Mutating a minibinder against signal peptidase I

The target is signal peptidase I from Actinomycetes: MTVARVAGALLATSIAAGWWLHRRFVVVTVLGESMVPTFAHGDRVLVRRVRLARARAGDVVVAAWGVPEPGGPFPRTIEKPTPGRPSTLAPWMVKRLVAGPGDAVPEVVRPTVPDREVPPGRFLLLGDNVAASADSRVRGYAHAEYLLGVVVSRLPR

The starting binder is: DDDDEEDLKIFIIFLQIHAKLMAEIAYALGHGKISEEEYKILKKLLKDWKKGIILLFKLVFDDDFSDEFFKLLGLSDDDDDDDDDDDDD

Here is the predicted structure of the unmutated complex.
């Protein structure tokens, strides 16, 4: 029957739309003080999963300095690298993207990287709280393959 | 990039499904398979579903991009048949 067919199609596409949203967004808990006063420890934020091309200077992003732990960012941080064998897993972090490909390298990062402009596939991260942030001032470039996404809103506690 | 292209394709597929279902209920009405009353209910349901899909697209992309994209395609909240109930002031 036409009614049953339409109802079935709407149900199926609504389930697909819900799955699509679930894959596109992730909730992340901010840990540490590196983004104070913008975000405090324990703040929950909604992150839209995007590639670097969709991120802009000024966005707050979730990224890792190296191959991140499986399953994406979680409320807890893995902080125990194995000293005898280098850890290949890096914790997820929340920082401000201050420069992307083609942008000028900020003066505070310039001693750490060789380029005047950010090369393709690279971006620079700073915490909003200078005193509490270990970021591109020390680490240099973050890599596009380890970008999870952009923070789009703060969630109620 | 690839994630944005995939999301645009998903959205286009949803719009194509909507257009196909609208054509199907119009065909069913024209061949006496559904009543005019059933057609009105299904048409309203499909319009509401489309509004929901448009809202989901705006959640996936920022509002500025979504509004510009919909204007270029001729799709906006104002262009839907939301005023089927013309209430006098």
């Amino acid at each position: 029957m036409t009614v049953a067919r339409v109802a079935g199609a709407l149900l199926a596409t609504s389930i697909a739309a819900g799955w699509w949203l679930h894959r596109r967004f992730v909730v992340v808990t901010v840990l540490g003080e590196s983004m104070v006063p913008t975000f405090a420890h324990g703040d929950r934020v909604l992150v839209r999963r995007v590639r670097l091309a969709r991120a802009r200077a000024g966005d707050v992003v979730v990224a890792a300095w190296g191959v991140p732990e499986p399953g994406g960012p979680f409320p807890r941080t893995i902080e125990k690298p194995t000293p005898g064998r280098p850890s290949t897993l890096a914790p997820w972090m929340v920082k401000r993207l201050v420069a992307g490909p083609g942008d000028a390298v900020p003066e505070v990062v310039r001693p750490t990287v060789p380029d005047r402009e950010v090369p393709p596939g690279r971006f620079l991260l700073l915490g909003d709280n200078v005193a509490a942030s270990a970021d591109s001032r020390v680490r240099g470039y973050a890599h596009a393959e380890y970008l999870l996404g952009v923070v789009v809103s703060r969630l109620p506690r | 990039d690839d994630d944005d292209e995939e999301d645009l394709k998903i959205f286009i597929i949803f719009l194509q499904i909507h257009a196909k279902l609208m054509a199907e209920i119009a065909y069913a009405l024209g061949h006496g398979k559904i009543s005019e009353e059933e057609y009105k209910i299904l048409k309203k349901l499909l319009k509401d579903w489309k509004k929901g899909i448009i809202l989901l697209f705006k959640l996936v992309f920022d509002d500025d991009f979504s509004d510009e994209f919909f204007k270029l395609l001729g799709l906006s909240d104002d262009d839907d048949d939301d005023d089927d109930d013309d209430d006098d002031d």

Every structure and outcome here is computed, and none has been checked by experiment.

Do leucine in place of the binder's Ile25 and methionine in place of its Leu56 raise predicted binding? They don't; it stays about level with the starting design, our first parent. Either side chain at 25 only grazes the target's Thr2 and Val6. Met56, in the binder's second helix, keeps leucine's contacts with the target's Ala17 and Leu21 but loses Trp20, while binder Asp62 gains a salt bridge to target Arg56. These look like tolerable exchanges of similar hydrophobic side chains, and the parent stays.

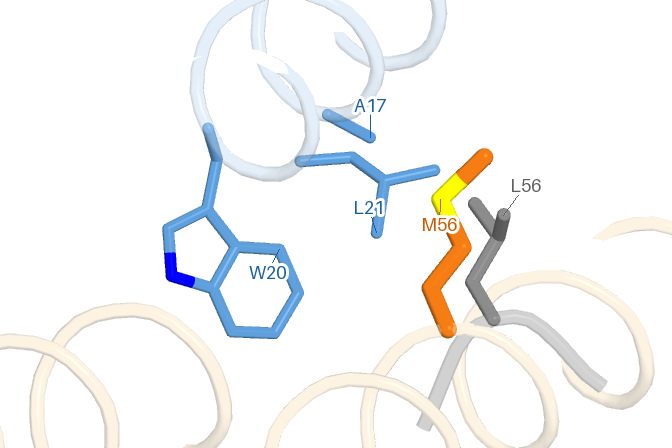
Methionine in place of Leu56 beside target Ala17, Trp20 and Leu21, with the old side chain gray, the new one orange and the target's residues blue. Only one of the repeated predictions is pictured each time, with dashes for its possible hydrogen bonds; the text follows the consensus of the predictions, so the two can differ.

What happens to predicted affinity with valine in place of Ile34 and methionine in place of Phe65? It holds about steady. The shorter valine, in a binder loop, loses touch with the target's Thr2, whereas Met65 reaches the target's Arg54, which phenylalanine did not steadily meet. Loss and gain may cancel, and neither mutation is kept.

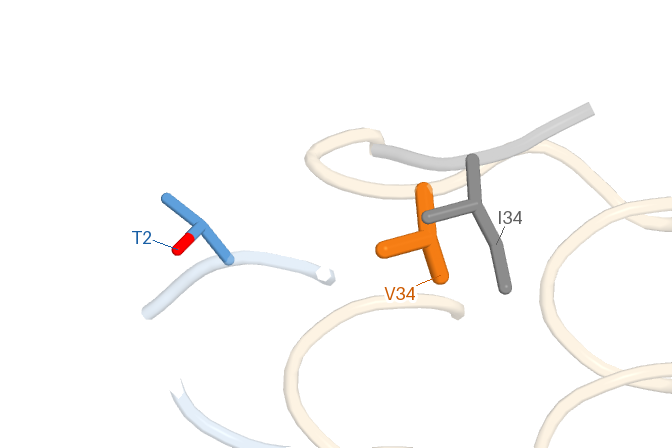
Valine in place of Ile34, near target Thr2.

Will the target be bound less tightly with glutamine in place of Asp4 and glutamate in place of Asp7? Yes, far less tightly, the prediction says, and the variant has no reliable placement. In the parent's first helix, Asp4 forms a salt bridge with the target's Arg54, while Asp7 pairs with its Arg24 and hydrogen-bonds to its Trp20. Glutamine removes a charge and glutamate pushes one farther out; either could upset this arrangement.

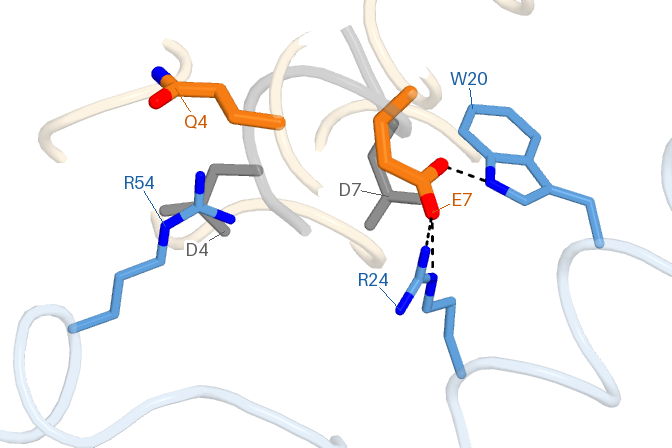
Glutamine in place of Asp4 and glutamate in place of Asp7, with target Trp20, Arg24 and Arg54.

Would serine in place of Asp1 and tyrosine in place of Glu24 make the binder behave differently from the parent? No, predicted binding is essentially the same. Ser1 loosens the contact with the target's Arg51. Tyr24, in the first helix, trades a salt bridge to the target's Arg5 for a hydrogen bond, and lies against Thr2, Arg5 and Val6. That added packing may repay the lost charge. The parent stands.

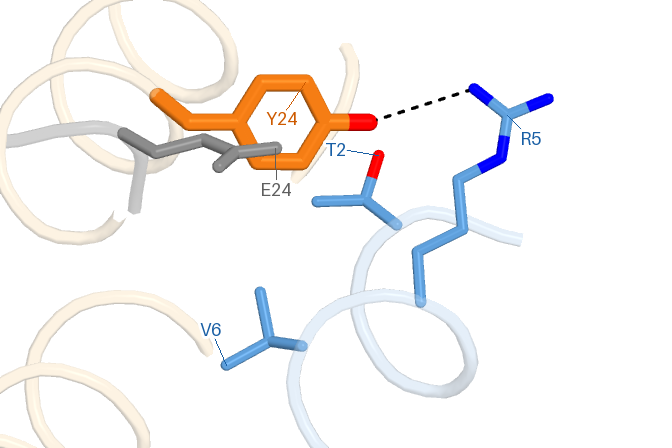
Tyrosine in place of Glu24, with target Thr2, Arg5 and Val6.

Briefly, what do alanine in place of Glu24 and histidine in place of Leu56 do to binding? They are predicted to impair it severely, leaving the binding mode uncertain. Alanine offers the target's Arg5 neither a charge nor a hydrogen bond, and histidine brings a polar ring to the greasy patch of target Ala17, Trp20 and Leu21. Both are plausible causes, and we cannot separate them.

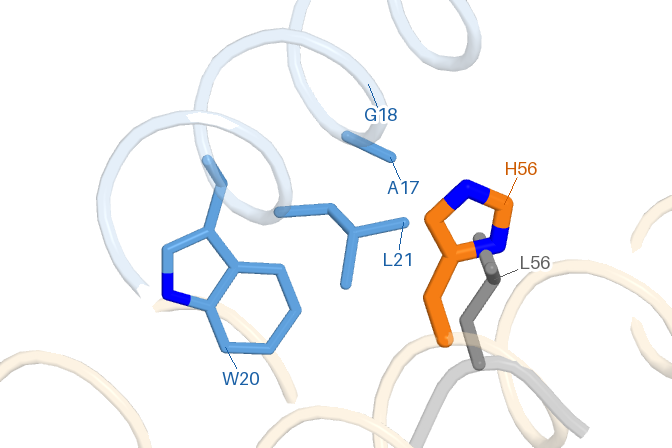
Histidine in place of Leu56, with target Ala17, Gly18, Trp20 and Leu21.

Do methionine in place of Glu38 and isoleucine in place of Val60 raise predicted binding? They do. Both sit in the second helix. Glu38 hardly met the target's Val3, and methionine now packs against it. Ile60 retains valine's contacts with the target's Trp20 and Arg24, though a backbone hydrogen bond to Arg48 disappears. More hydrophobic coverage is a reasonable explanation, with the credit belonging to the pair. This variant becomes the parent.

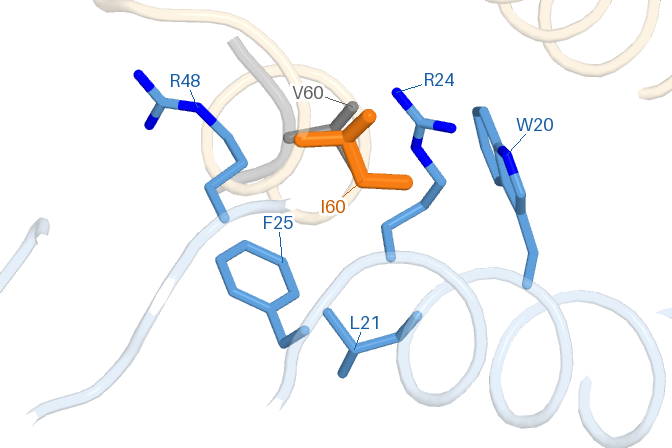
Isoleucine in place of Val60, with target Trp20, Leu21, Arg24, Phe25 and Arg48.

What happens to affinity when valine goes in place of Trp49? The predicted value falls steeply, and no dependable complex emerges. From the second helix, the parent's tryptophan covers the target's Leu10 and Thr13 and hydrogen-bonds to Thr13 and Ser14. Valine is much smaller and has no side-chain donor, so it probably forfeits both jobs.

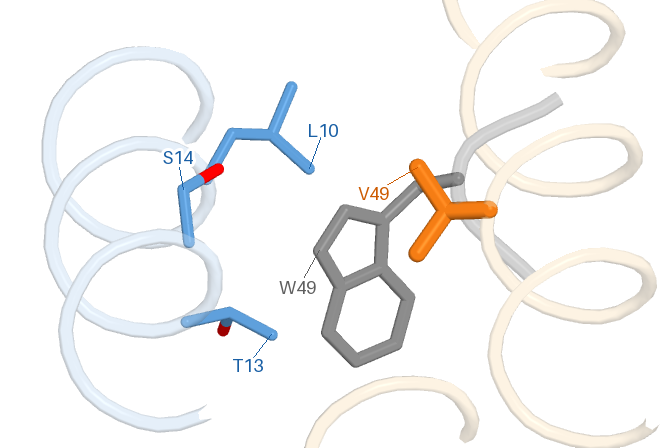
Valine in place of Trp49, with target Leu10, Thr13 and Ser14.

Will the target be held less tightly with alanine in place of Ile10 and valine in place of Ile53? Yes, much less tightly by prediction, with no trustworthy pose to inspect. In the parent, Ile10 of the first helix rests on the target's Trp20, and Ile53 of the second just brushes its Ala17. Both mutations remove hydrophobic bulk, which could weaken the interface or the binder's own fold.

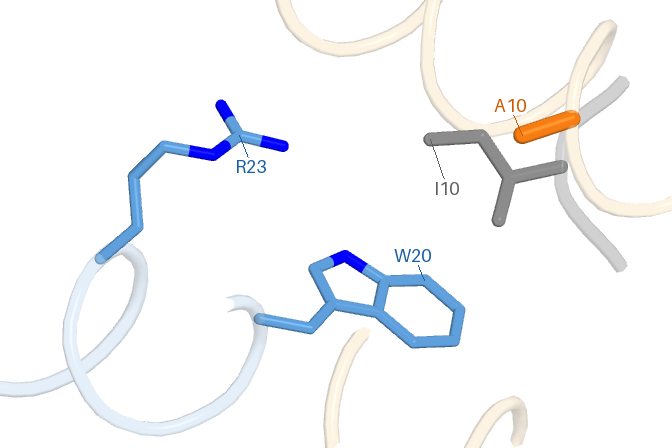
Alanine in place of Ile10, with target Trp20 and Arg23.

Would valine in place of Ile10 and tyrosine in place of Phe61 change the binder's grip? Yes, it is predicted to weaken. Yet Val10 still meets the target's Trp20, and Tyr61, in a loop, still lies against its Arg54. Binder Glu24 even adds packing on target Arg5. The contacts do not explain this decline, and the parent is retained.

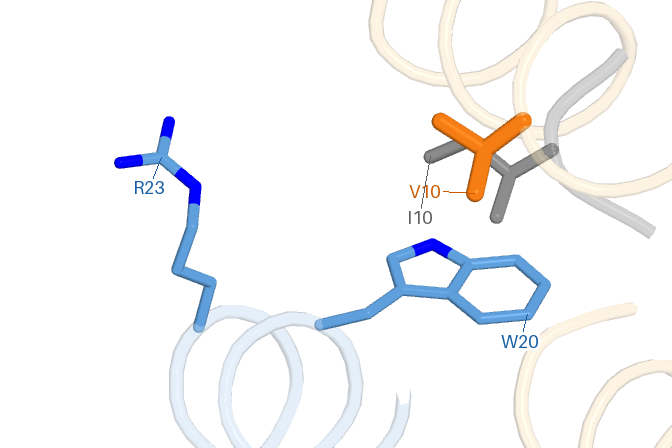
Valine in place of Ile10, with target Trp20 and Arg23.

In short, what does glycine in place of Ile17 do? It impairs predicted binding. This first-helix position loses its contact with the target's Thr13. The effect also spreads: binder Leu46 leaves target Leu10, and Trp49 loses its hydrogen bond to target Ser14. Glycine leaves a gap and favors helices poorly, so isoleucine may have been steadying its neighbors too.

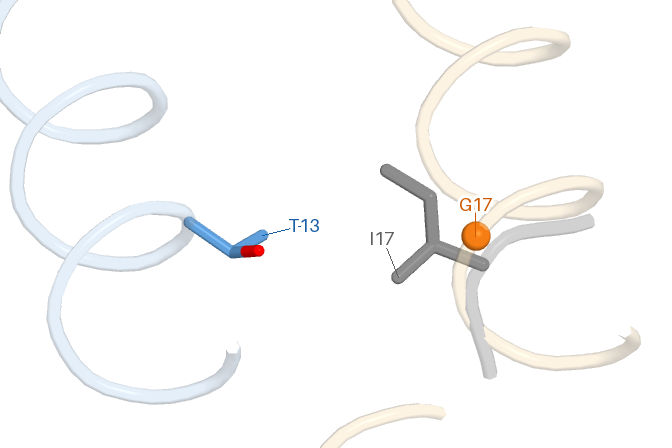
Glycine in place of Ile17, opposite target Thr13.

Do isoleucine in place of Glu24 and phenylalanine in place of Leu45 strengthen predicted binding? They don't; they lower it greatly, and the variant cannot be positioned with confidence. Isoleucine cannot give the target's Arg5 the polar partner that glutamate or tyrosine did. Leu45, in the second helix, only skimmed the target's Leu10, and a rigid ring there might crowd its surroundings. Either could be responsible.

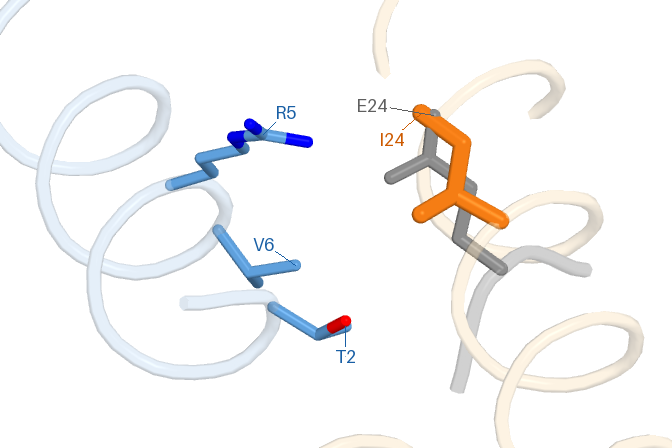
Isoleucine in place of Glu24, with target Thr2, Arg5 and Val6.

What becomes of affinity with asparagine in place of Asp7 and leucine in place of Phe11? It is predicted to drop sharply, and the docking becomes doubtful. In this parent, Asp7 bridges to the target's Arg23 and Arg24 and hydrogen-bonds to Trp20, which Phe11 touches lightly. Asparagine keeps the shape but lacks the charge. That makes it the natural suspect, although the lost aromatic ring may matter too.

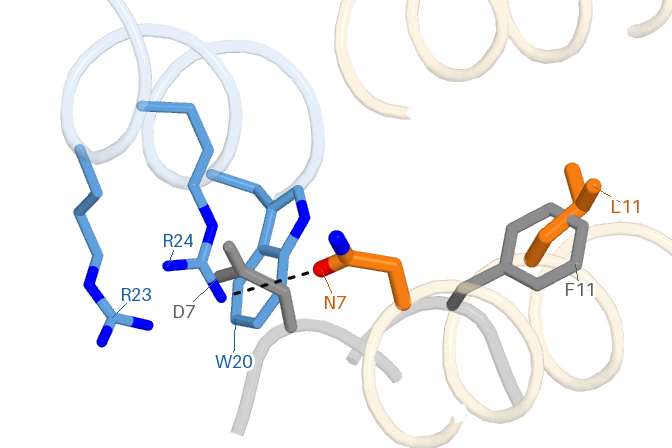
Asparagine in place of Asp7 and leucine in place of Phe11, with target Trp20, Arg23 and Arg24.

Will the target be bound less tightly with leucine in place of Trp49? Yes, less tightly in the model, though the loss is milder than with valine. Leucine still covers the target's Leu10 and Thr13, but the hydrogen bonds are gone. Nearby, binder Leu21 and Leu45 settle onto target Val6 and Leu10, while Ile17 slips off Thr13. Together, the two variants suggest that hydrophobic reach does part of the job, and tryptophan's larger, hydrogen-bonding ring does the rest.

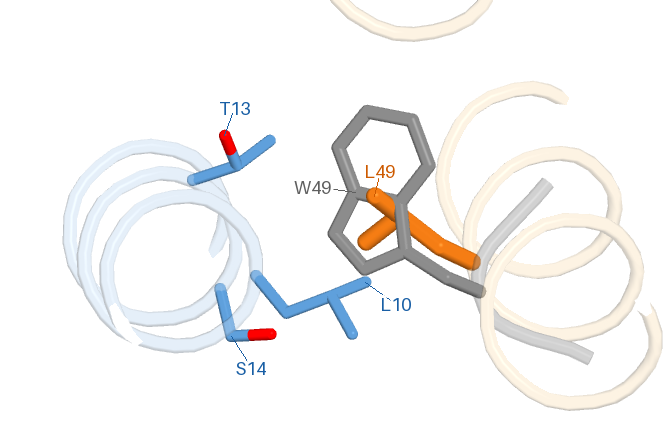
Leucine in place of Trp49, with target Leu10, Thr13 and Ser14.

Would threonine in place of Ile10 bind any differently from the parent? No, the prediction is about the same. Threonine, branched like isoleucine, still leans on the target's Trp20, so some polarity is evidently acceptable here. Since it is about valine's size, the earlier decline with Val10 may owe something to Tyr61, though that remains an inference. Isoleucine stays.

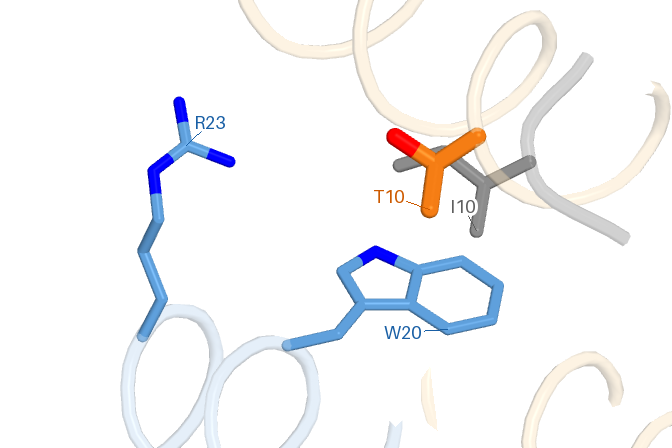
Threonine in place of Ile10, with target Trp20 and Arg23.

Briefly, how do alanine in place of the binder's Leu21 and phenylalanine in place of Ile60 affect binding? They are predicted to damage it badly, and no convincing arrangement is found. The parent's Leu21, in the first helix, sits against the target's Ala9, and Ile60 against its Trp20 and Arg24. One mutation may open a hole while the other overfills a site, but their shares are unknown.

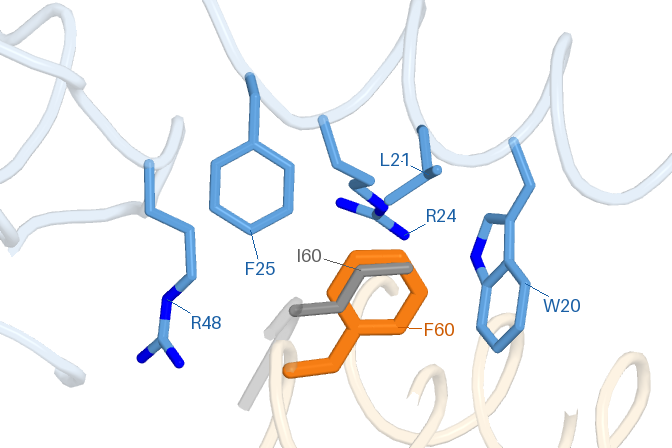
Phenylalanine in place of Ile60, with target Trp20, Leu21, Arg24, Phe25 and Arg48.

Do glutamate in place of Asp2 and arginine in place of Asp4 raise predicted binding? They do, and the binder shifts on the target. Asp2 had no lasting contact, but Glu2 takes up the salt bridge to target Arg54 that position 4 surrenders; Arg4 merely grazes target Arg48. Binder Asp3 switches from the target's Arg51 to Arg54, and Asp7 gains a bridge to Arg48 while losing its hydrogen bond to Trp20. The gain seems to come from rearranged charge pairs, and both mutations pass into the new parent.

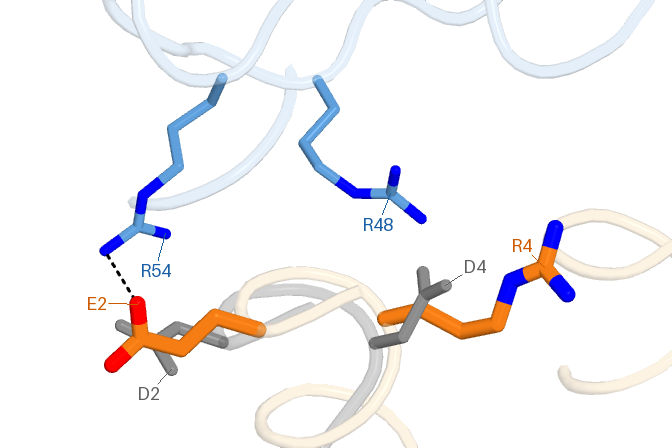
Glutamate in place of Asp2 and arginine in place of Asp4, with target Arg48 and Arg54 and the old binder laid onto the new pose.

What happens to predicted affinity with leucine in place of Phe14? It rises. Phenylalanine, in the first helix, pressed against the target's Thr13 and Ala17; leucine scarcely reaches them, and binder Leu59 also loses contact with target Leu155. The contacts therefore don't account for the gain, though a smaller side chain might let the helices seat more comfortably. Leu14 is carried forward.

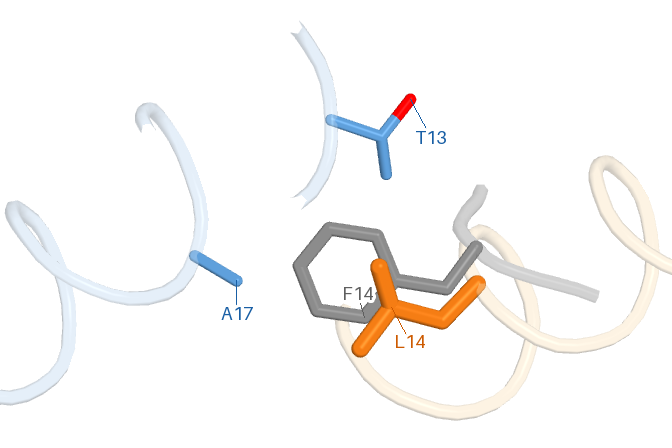
Leucine in place of Phe14, with target Thr13 and Ala17.

Will the target be bound less tightly with glutamate in place of Lys33? No, about equally tightly, as modelled. Lysine, in a binder loop, made only slight contact with the target's Thr2, and glutamate hydrogen-bonds to it. Such a bond at the edge of the interface probably gains little over one to water. The parent stays.

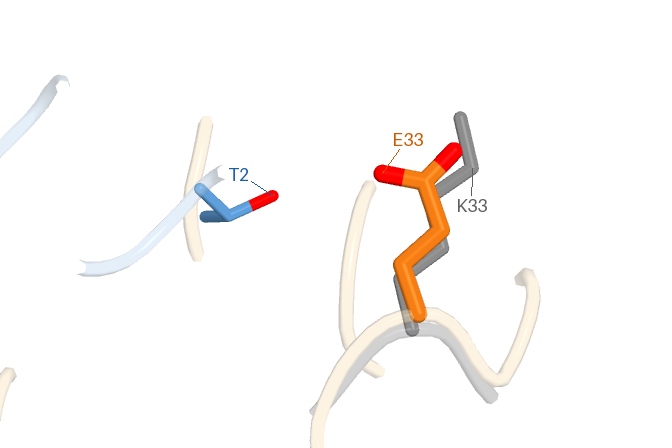
Glutamate in place of Lys33, with target Thr2.

The best design is thus the one carrying Glu2, Arg4, Leu14, Met38 and Ile60. Its interface is confidently modelled, and it is predicted to bind far better than the starting design.

Its sequence is: DEDREEDLKIFIILLQIHAKLMAEIAYALGHGKISEEMYKILKKLLKDWKKGIILLFKLIFDDDFSDEFFKLLGLSDDDDDDDDDDDDD

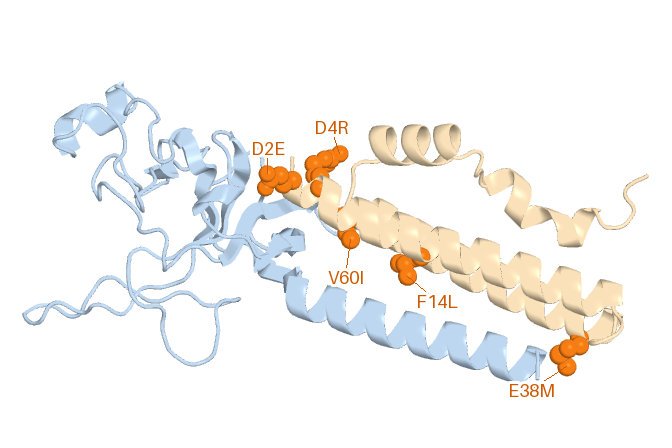
The whole final complex, with the target pale blue, the binder pale orange and the side chains that differ from the start as orange spheres.

So what does this target want? The predictions favor a hydrophobic face along its first helix. Binder Ala28 and Ile34 meet target Thr2, Met38 meets Val3, Leu21 spans Val6, Ala9 and Leu10, and Leu45 and Leu46 also cover Leu10. Farther along, binder Ile10 and Phe11 rest on target Trp20, Leu56 on Leu21 and Ile60 on Phe25, while Leu59 reaches Ser153 and Pro156. The clearest single preferences are tryptophan at binder position 49, packing on the target and hydrogen-bonding to its Ser14, isoleucine over glycine at 17, and leucine over phenylalanine at 14.

They also favor acidic partners for the target's arginines: binder Glu2, Asp3, Glu6 and Asp7 share Arg24, Arg48 and Arg54, and Glu24 faces Arg5, where tyrosine also seems to serve. Avoid shrinking Trp49 or stripping the side chain from 17. On the less certain evidence of paired mutations, be wary of replacing Asp7, of alanine at 10 or 21, of a wholly nonpolar side chain at 24, of histidine at 56, and of phenylalanine at 45 or 60.